# Reading an antibody interface with an archaeal AsnC/Lrp protein

The starting design is an antibody Fv that sits against a helix, neighboring strands and loops of an archaeal target, the transcription regulator AsnC/Lrp ligand binding domain-containing protein. All structures and binding effects here are computed predictions, not experimental measurements.

Target sequence: MEKAYILIGCELGAEGEIVEKIKHMDRVKDARVVYGDYDIVVEAEASTDVQLDNLITKKIRKMEKVRSTMTLGVVS

Starting design: VH: QVQLVQSGAEVKKPGASVKVSCKASGYTSDINIIHWVRQAPGQGLEWMGRISLDLGLIKYAPRLQDRVTMTRDTSTSTVYMELSSLRSEDTAVYYCARDDDHPFAYWGQGTTVTVSS VL: DVVMTQSPLSLPVTLGQPASISCKSSQSLQDSEGKTLLNWFQQRPGQSPRRLIYEVSNRASGVPDRFSGSGSGTDFTLKISRVEAEDVGVYYCMQSLHNPKTFGQGTRLEIK

In silico complex, binder last:
């Protein structure tokens, strides 16, 4: 069981659009617009490292209007 | 064809550190998850941890977390494992292994580390 | 840690005869999607480990069809239908669902 939180910086005004797309992705547990240096926080959980890596690197990072991501791996 | 090429054998004294490299080369465009596994002489396999090459996410085996450090260099597709405060019990062959869609698809040739007084 | 227990630890076999290796896990290896993350590896003398089976029963590319895996829950089996000389080595089961990833003790297959 692999878990991470992903912080997303996006184009101004794109937050809602991005959250709606991400919420429906497999292995996404939650996605929310937030205040601060980042615009969105995503909670992701997968059975394998590869599944989690692919969600982040091949789906989330490839979205139009996503400018940056920071991934926080869960230690537990 | 995917290849994982590891650095050469090492002889160390107790209390020293060793750093083993694992370079991915060959036919793959995505090398994301690299594991380190060791095998003491005549013994079984022990998972040490893994690192995501692209994301830099690391998980260590709890038994080793105080002495092991994993790093990567994405520009050369290389990961490193450093084990500190070496003991004679750390004498082993150290393997790197890479996932495909499933765990441990490809293995390096192994690096023998000998810790002796 | 999830304990993986193999039996037998030593398995002498006559060439051409079947071989069977048991692996038991201390916890379920089934994920939330219903997949069971149990893997088998072969290590020939003097070589690196080689993946044989993933997800209980799927043969990795290049693995002969005389190798098969089965099982569910916590009980798993690797079978070799007809042992060949090249099958000499140590066989490990490994669970990849829980951290740390853990291996069985190994089963040494020898030709008698």

Numbering is sequential along each chain, rather than by an antibody scheme.

Heavy-chain Ile33 rests against target Asp49, Val50 and Asp53, while heavy-chain Arg50 forms salt bridges with target Glu2 and Asp49. Heavy-chain Ser52 hydrogen-bonds to target Asp53, heavy-chain Leu55 lies farther along that helix, and heavy-chain Leu57 and Lys59 reach target Thr71 and Val74, respectively. Heavy-chain Asp99 touches target Val50.

Light-chain Asp31 and Glu33 meet target Ser47 and Arg27, respectively. Light-chain Leu97, Asn99 and Lys101 hold the target's N-terminal Met1 and Glu2.

Each mutant is made from, and compared with, the best design so far, called the parent.

## 1. Light-chain p.Glu33Asp

Light-chain p.Glu33Asp is expected to bind about as well as the parent. The shorter CDR-L1 acid keeps the salt bridge to target Arg27 and adds a hydrogen bond to target Gln51. Elsewhere, heavy-chain Asp101 gains a salt bridge to target Lys58, while light-chain Lys101 loses its bridge to target Glu2. These and other exchanges may cancel, and the parent stays.

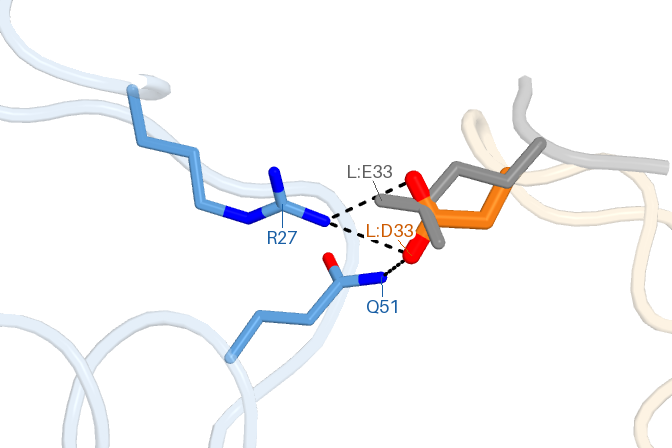
Light-chain p.Glu33Asp near target Arg27 and Gln51, with the old binder laid onto the new pose, the old side chain gray, the new one orange and target residues blue. In every panel, a dashed line is a polar contact in that particular model; some don't hold up in repeat predictions, and the text doesn't count them.

## 2. Heavy-chain p.Ile33Pro

With heavy-chain p.Ile33Pro, the mutant is expected to be a weaker binder. The CDR-H1 isoleucine covers target Asp49, Val50 and Asp53, whereas the mutant cannot be placed reliably on the target. Proline has less reach and restricts the backbone, either of which could spoil the fit.

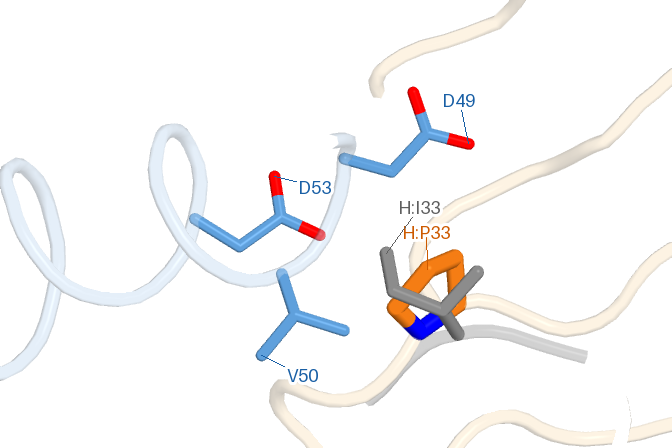
Heavy-chain p.Ile33Pro with target Asp49, Val50 and Asp53.

## 3. Heavy-chain p.Asp99Tyr + light-chain p.Glu33Gly

Combining heavy-chain p.Asp99Tyr + light-chain p.Glu33Gly is expected to give a much weaker binder. In the parent, the CDR-H3 aspartate touches target Val50 and the glutamate pairs with target Arg27; the mutant has no dependable bound model. Tyrosine may crowd the helix, and glycine removes a charge and may loosen CDR-L1, but their effects cannot be separated.

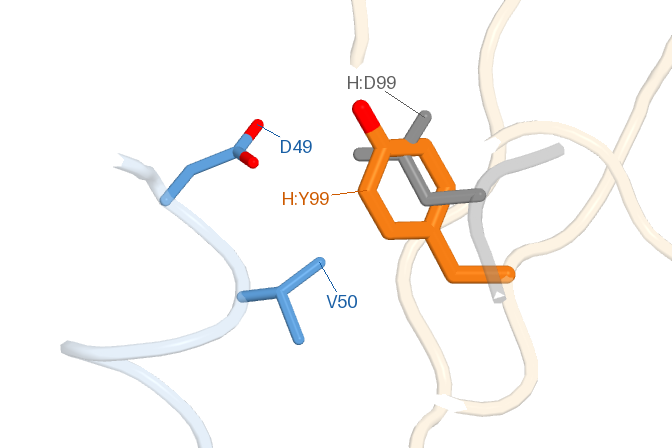
Heavy-chain p.Asp99Tyr beside target Asp49 and Val50.

## 4. Heavy-chain p.Ser52Leu + p.Leu53Arg

Predicted binding is essentially unchanged by heavy-chain p.Ser52Leu + p.Leu53Arg. In CDR-H2, position 52 trades a hydrogen bond to target Asp53 for packing against target Asp49, while position 53 makes no lasting contact in either form. Heavy-chain Leu57 gains contact with target Gly73, but heavy-chain Ile33 and Leu55 lose theirs with target Asp53. The trade appears even, and neither substitution is kept.

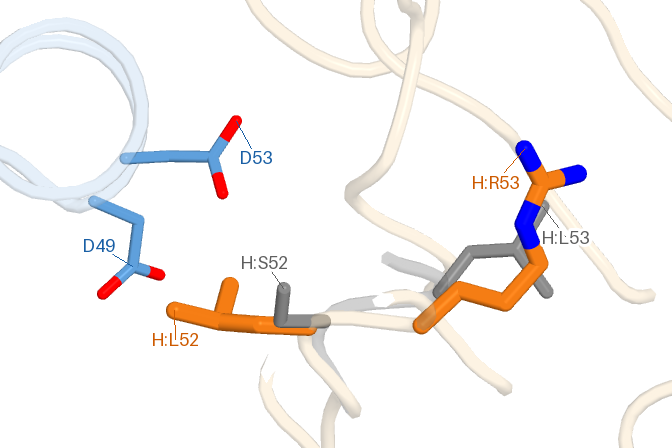
Heavy-chain p.Ser52Leu + p.Leu53Arg with target Asp49 and Asp53.

## 5. Light-chain p.Ser32Arg

The light-chain p.Ser32Arg mutant is expected to match the parent. The CDR-L1 serine only grazes target Ser47. Arginine reaches target Glu45 to form a salt bridge, but also approaches the positive target Lys29. Repulsion may offset attraction, so a new charge has to be read against all its neighbors.

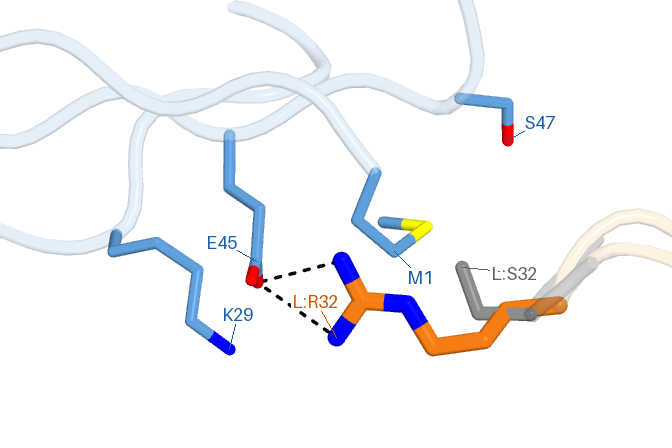
Light-chain p.Ser32Arg among target Met1, Lys29, Glu45 and Ser47.

## 6. Light-chain p.Gln30Leu

Light-chain p.Gln30Leu is expected to make neither a stronger nor a weaker binder. This CDR-L1 position has no persistent target contact as glutamine or leucine, which probably explains why exchanging a polar side chain for a nonpolar one matters so little.

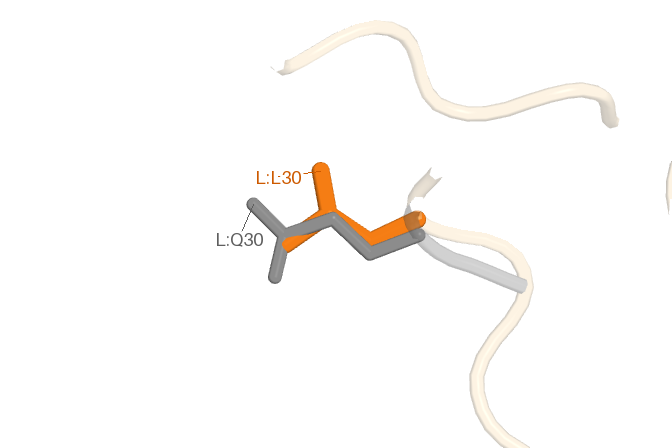
Light-chain p.Gln30Leu, with no target residue close enough to draw.

## 7. Heavy-chain p.Asp54Thr + light-chain p.Leu97Arg

A weaker binder is expected from heavy-chain p.Asp54Thr + light-chain p.Leu97Arg. The parent's CDR-H2 aspartate just brushes target Thr57, and its CDR-L3 leucine shares a backbone hydrogen bond with target Met1. The mutant's placement is uncertain. A long, charged arginine might disturb the fit at the target's N-terminus, although the threonine could also be responsible.

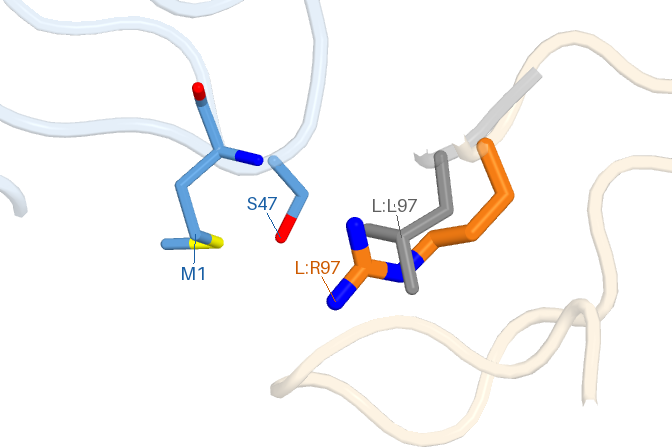
Light-chain p.Leu97Arg near target Met1 and Ser47.

## 8. Heavy-chain p.Arg50Leu

Heavy-chain p.Arg50Leu is expected to weaken binding. The CDR-H2 arginine bridges target Glu2 and Asp49 and also lies against the latter. Leucine is shorter and cannot balance either charge, and no reliable complex emerges. This acidic patch seems to need a positive partner.

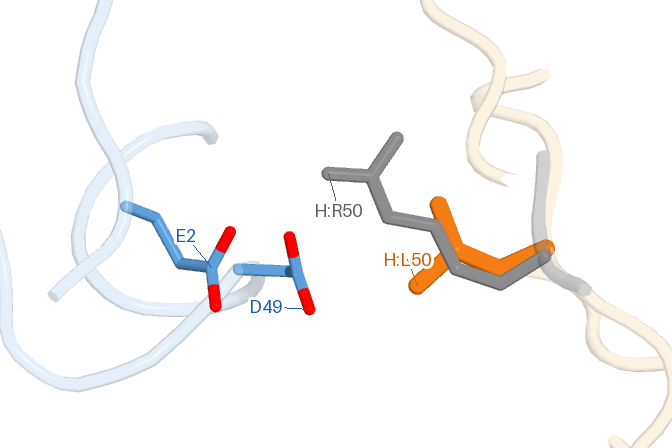
Heavy-chain p.Arg50Leu with target Glu2 and Asp49.

## 9. Heavy-chain p.Asp99Ser

After heavy-chain p.Asp99Ser, expected binding stays level with the parent. Serine removes a negative charge close to target Asp49, but retains only a glancing contact with target Val50. Relief from repulsion may be paid for in lost packing. The aspartate thus looks dispensable, though it remains in the parent.

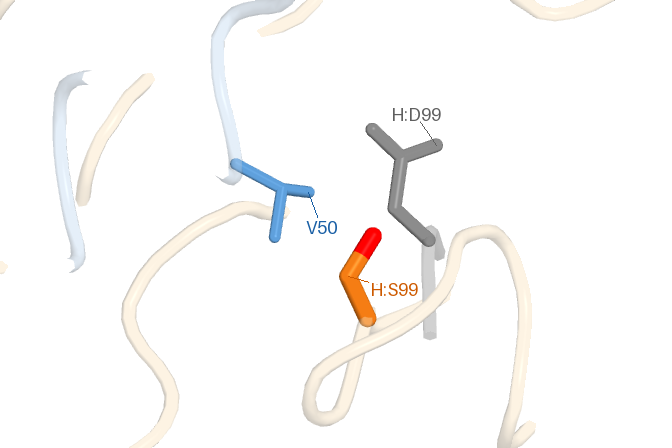
Heavy-chain p.Asp99Ser beside target Val50.

## 10. Light-chain p.Asp31Thr + p.Glu33Tyr

The light-chain p.Asp31Thr + p.Glu33Tyr mutant is expected to be a far weaker binder. It replaces the CDR-L1 acids that hydrogen-bond to target Ser47 and pair with target Arg27, and its own contacts cannot be assigned with confidence. Lost charge or altered shape could explain the result, with neither substitution isolated.

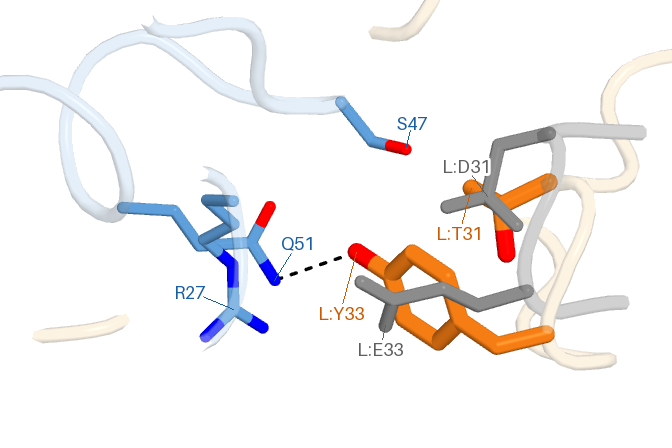
Light-chain p.Asp31Thr + p.Glu33Tyr with target Arg27, Ser47 and Gln51.

## 11. Light-chain p.Asp31Leu

Light-chain p.Asp31Leu is expected to produce a much weaker binder. Aspartate nestles against target Ser47 and hydrogen-bonds to it. Leucine is similarly branched, but its side chain cannot form that bond, and the model settles on no trustworthy arrangement. This single substitution suggests that the polar contact is an anchor.

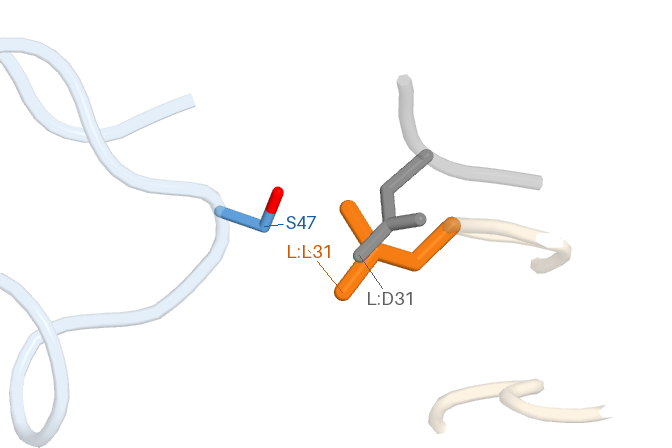
Light-chain p.Asp31Leu next to target Ser47.

## 12. Heavy-chain p.Ser52Met

With heavy-chain p.Ser52Met, the mutant is expected to be a stronger binder, and it becomes the parent. Methionine gives up the hydrogen bond to target Asp53 and lies against target Asp49. Heavy-chain Leu57 gains contact with target Gly73, while heavy-chain Ile33 and Leu55 lose contact with target Asp53.

Mutant 4 shows much the same changes without a benefit, so these contacts do not fully explain the gain. Flexible methionine may fit better than branched leucine, but that earlier mutant also carries heavy-chain Arg53 and loses the backbone hydrogen bond to target Met1.

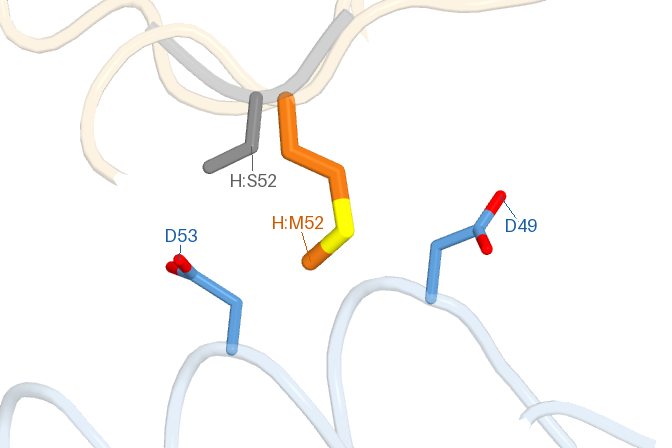
Heavy-chain p.Ser52Met with target Asp49 and Asp53.

## 13. Heavy-chain p.Leu55Val

Heavy-chain p.Leu55Val is expected to strengthen binding and is carried forward. In the parent, this CDR-H2 leucine touches target Ile56 and Thr57; valine meets target Asp53, Ile56 and Thr71. Neighboring heavy-chain Asp54 also gains a backbone hydrogen bond to target Arg61. The shorter nonpolar side chain may let the loop settle more closely against the helix and strand.

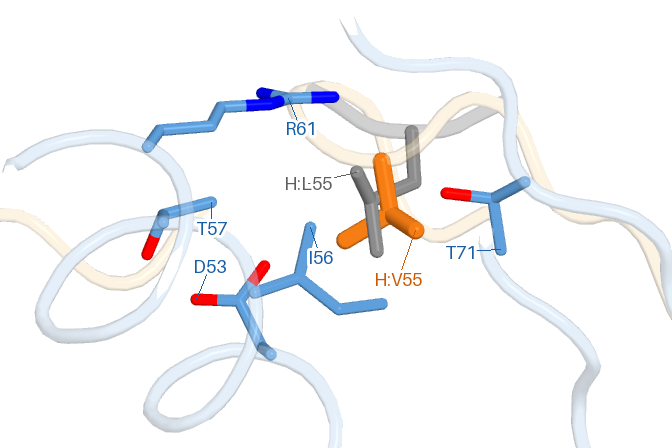
Heavy-chain p.Leu55Val among target Asp53, Ile56, Thr57, Arg61 and Thr71.

## 14. Heavy-chain p.Phe104Leu + light-chain p.Leu37Tyr

Together, heavy-chain p.Phe104Leu + light-chain p.Leu37Tyr are expected to make a stronger binder, and both pass into the parent. Position 104 in CDR-H3 has no sustained target contact before or after. In CDR-L1, leucine only skims target Ser47 and Thr48, whereas tyrosine lies against both and hydrogen-bonds to target Gln51. A broad ring with a hydroxyl tip plausibly suits this polar surface, but an indirect contribution from the heavy-chain substitution cannot be excluded.

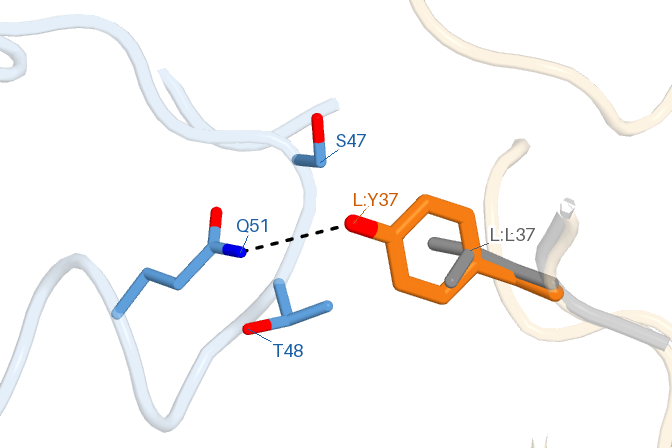
Light-chain p.Leu37Tyr with target Ser47, Thr48 and Gln51.

## 15. Heavy-chain p.Ile31Glu

The heavy-chain p.Ile31Glu mutant is expected to be a weaker binder. This CDR-H1 position exchanges nonpolar contact with target Val50 for a salt bridge to target Lys58. Heavy-chain Met52 loses contact with target Asp49, while heavy-chain Asp54 touches target Thr57 and swaps its backbone hydrogen bond to target Arg61 for a salt bridge. Charged groups must shed water to pair, so the new bridges may not repay the lost packing.

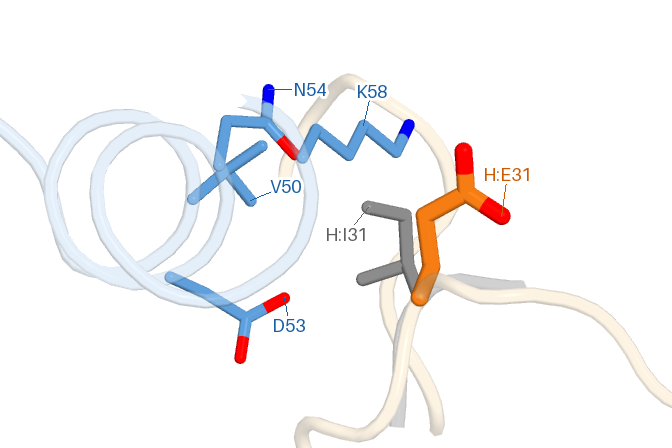
Heavy-chain p.Ile31Glu near target Val50, Asp53, Asn54 and Lys58.

## 16. Heavy-chain p.Ile33Leu

For heavy-chain p.Ile33Leu, the expectation is a weaker binder. Leucine touches target Asp49 and Val50 just as isoleucine does. Nearby, however, heavy-chain Asp30 loses its salt bridge to target Lys58, and heavy-chain Ile31 leaves target Val50. Moving the side chain's branch point may shift CDR-H1, outweighing relief of the like-charge approach between heavy-chain Asp54 and target Asp53.

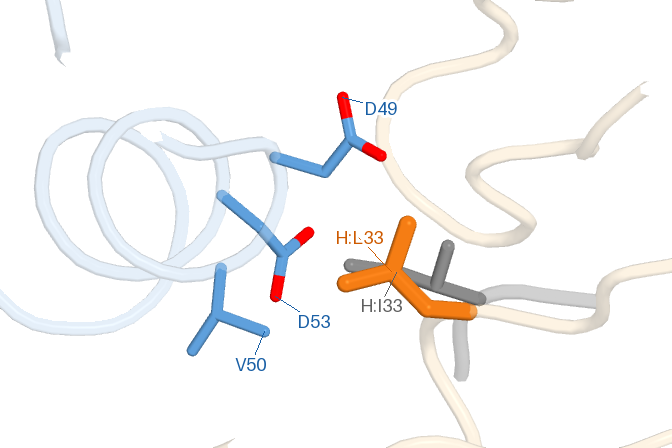
Heavy-chain p.Ile33Leu with target Asp49, Val50 and Asp53.

## 17. Light-chain p.Leu97Ile

Light-chain p.Leu97Ile leaves predicted binding about where it is and is not adopted. Isoleucine loses the leucine's packing against target Met1 and Ser47 but preserves the backbone hydrogen bond to Met1. That packing therefore seems to contribute little.

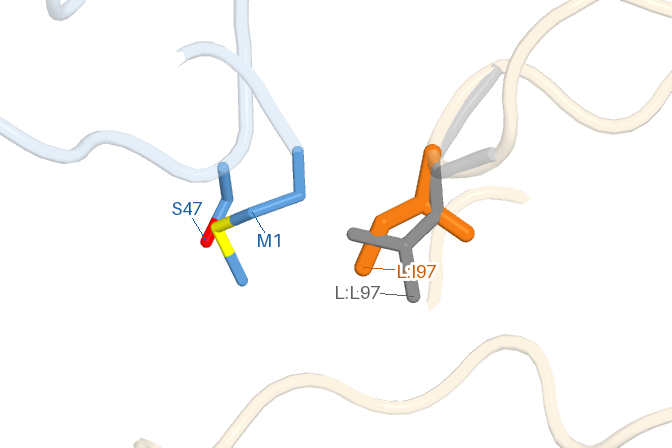
Light-chain p.Leu97Ile beside target Met1 and Ser47.

## 18. Light-chain p.Glu33Lys

With light-chain p.Glu33Lys, the mutant is expected to bind comparably, and the parent is retained. Glutamate pairs with target Arg27, whereas lysine pairs with the adjacent target Asp26. The reversal is probably tolerated because the target offers a partner for either charge.

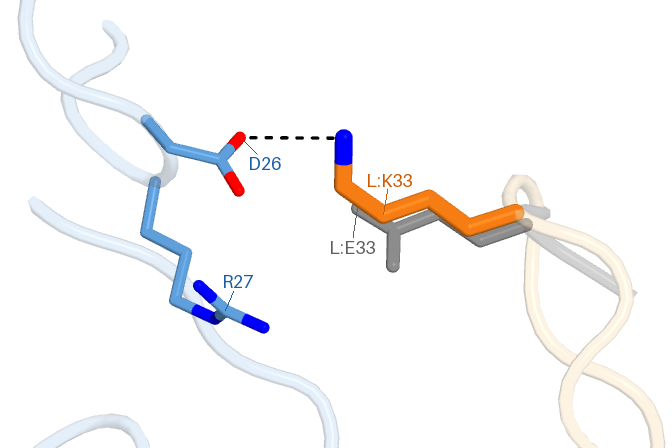
Light-chain p.Glu33Lys with target Asp26 and Arg27.

## The final design

The best design is mutant 14, which carries heavy-chain p.Ser52Met + p.Leu55Val + p.Phe104Leu and light-chain p.Leu37Tyr. It is expected to be a much stronger binder than the starting design, and its interface is modelled with confidence.

Final design: VH: QVQLVQSGAEVKKPGASVKVSCKASGYTSDINIIHWVRQAPGQGLEWMGRIMLDVGLIKYAPRLQDRVTMTRDTSTSTVYMELSSLRSEDTAVYYCARDDDHPLAYWGQGTTVTVSS VL: DVVMTQSPLSLPVTLGQPASISCKSSQSLQDSEGKTYLNWFQQRPGQSPRRLIYEVSNRASGVPDRFSGSGSGTDFTLKISRVEAEDVGVYYCMQSLHNPKTFGQGTRLEIK

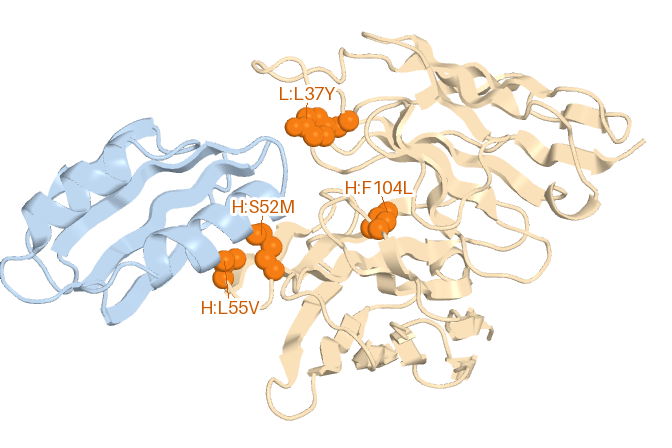
The whole final complex, with the target pale blue, the binder pale orange and side chains that differ from the start as orange spheres.

## What this target wants from a binder

Along the target helix, the predictions favor nonpolar side chains of particular shapes. Heavy-chain Ile31 and Ile33 cover target Val50. In the final model, flexible heavy-chain Met52 lies against target Asp49, Leu52 and Asp53, compact heavy-chain Val55 meets target Ile56, and heavy-chain Leu57 extends the contact to target Thr71 and Gly73.

Around this patch, they favor polar anchors: positive heavy-chain Arg50 for target Glu2 and Asp49, and light-chain Asp31 for target Ser47, with CDR-L3 holding the target's N-terminus. Light-chain Tyr37 adds a ring and a hydrogen bond, though it is tested only together with heavy-chain Leu104. Light-chain position 33 accepts either charge, and heavy-chain position 99 accepts serine as well as aspartate.

The predictions argue against leucine in place of heavy-chain Arg50 or light-chain Asp31, proline or leucine at heavy-chain position 33, and glutamate at heavy-chain position 31. Tyrosine at heavy-chain position 99, arginine at light-chain position 97 and uncharged residues at light-chain position 33 are suspect, but only from combined substitutions. Overall, the predictions favor refining the fit around existing anchors over adding salt bridges at the expense of packing.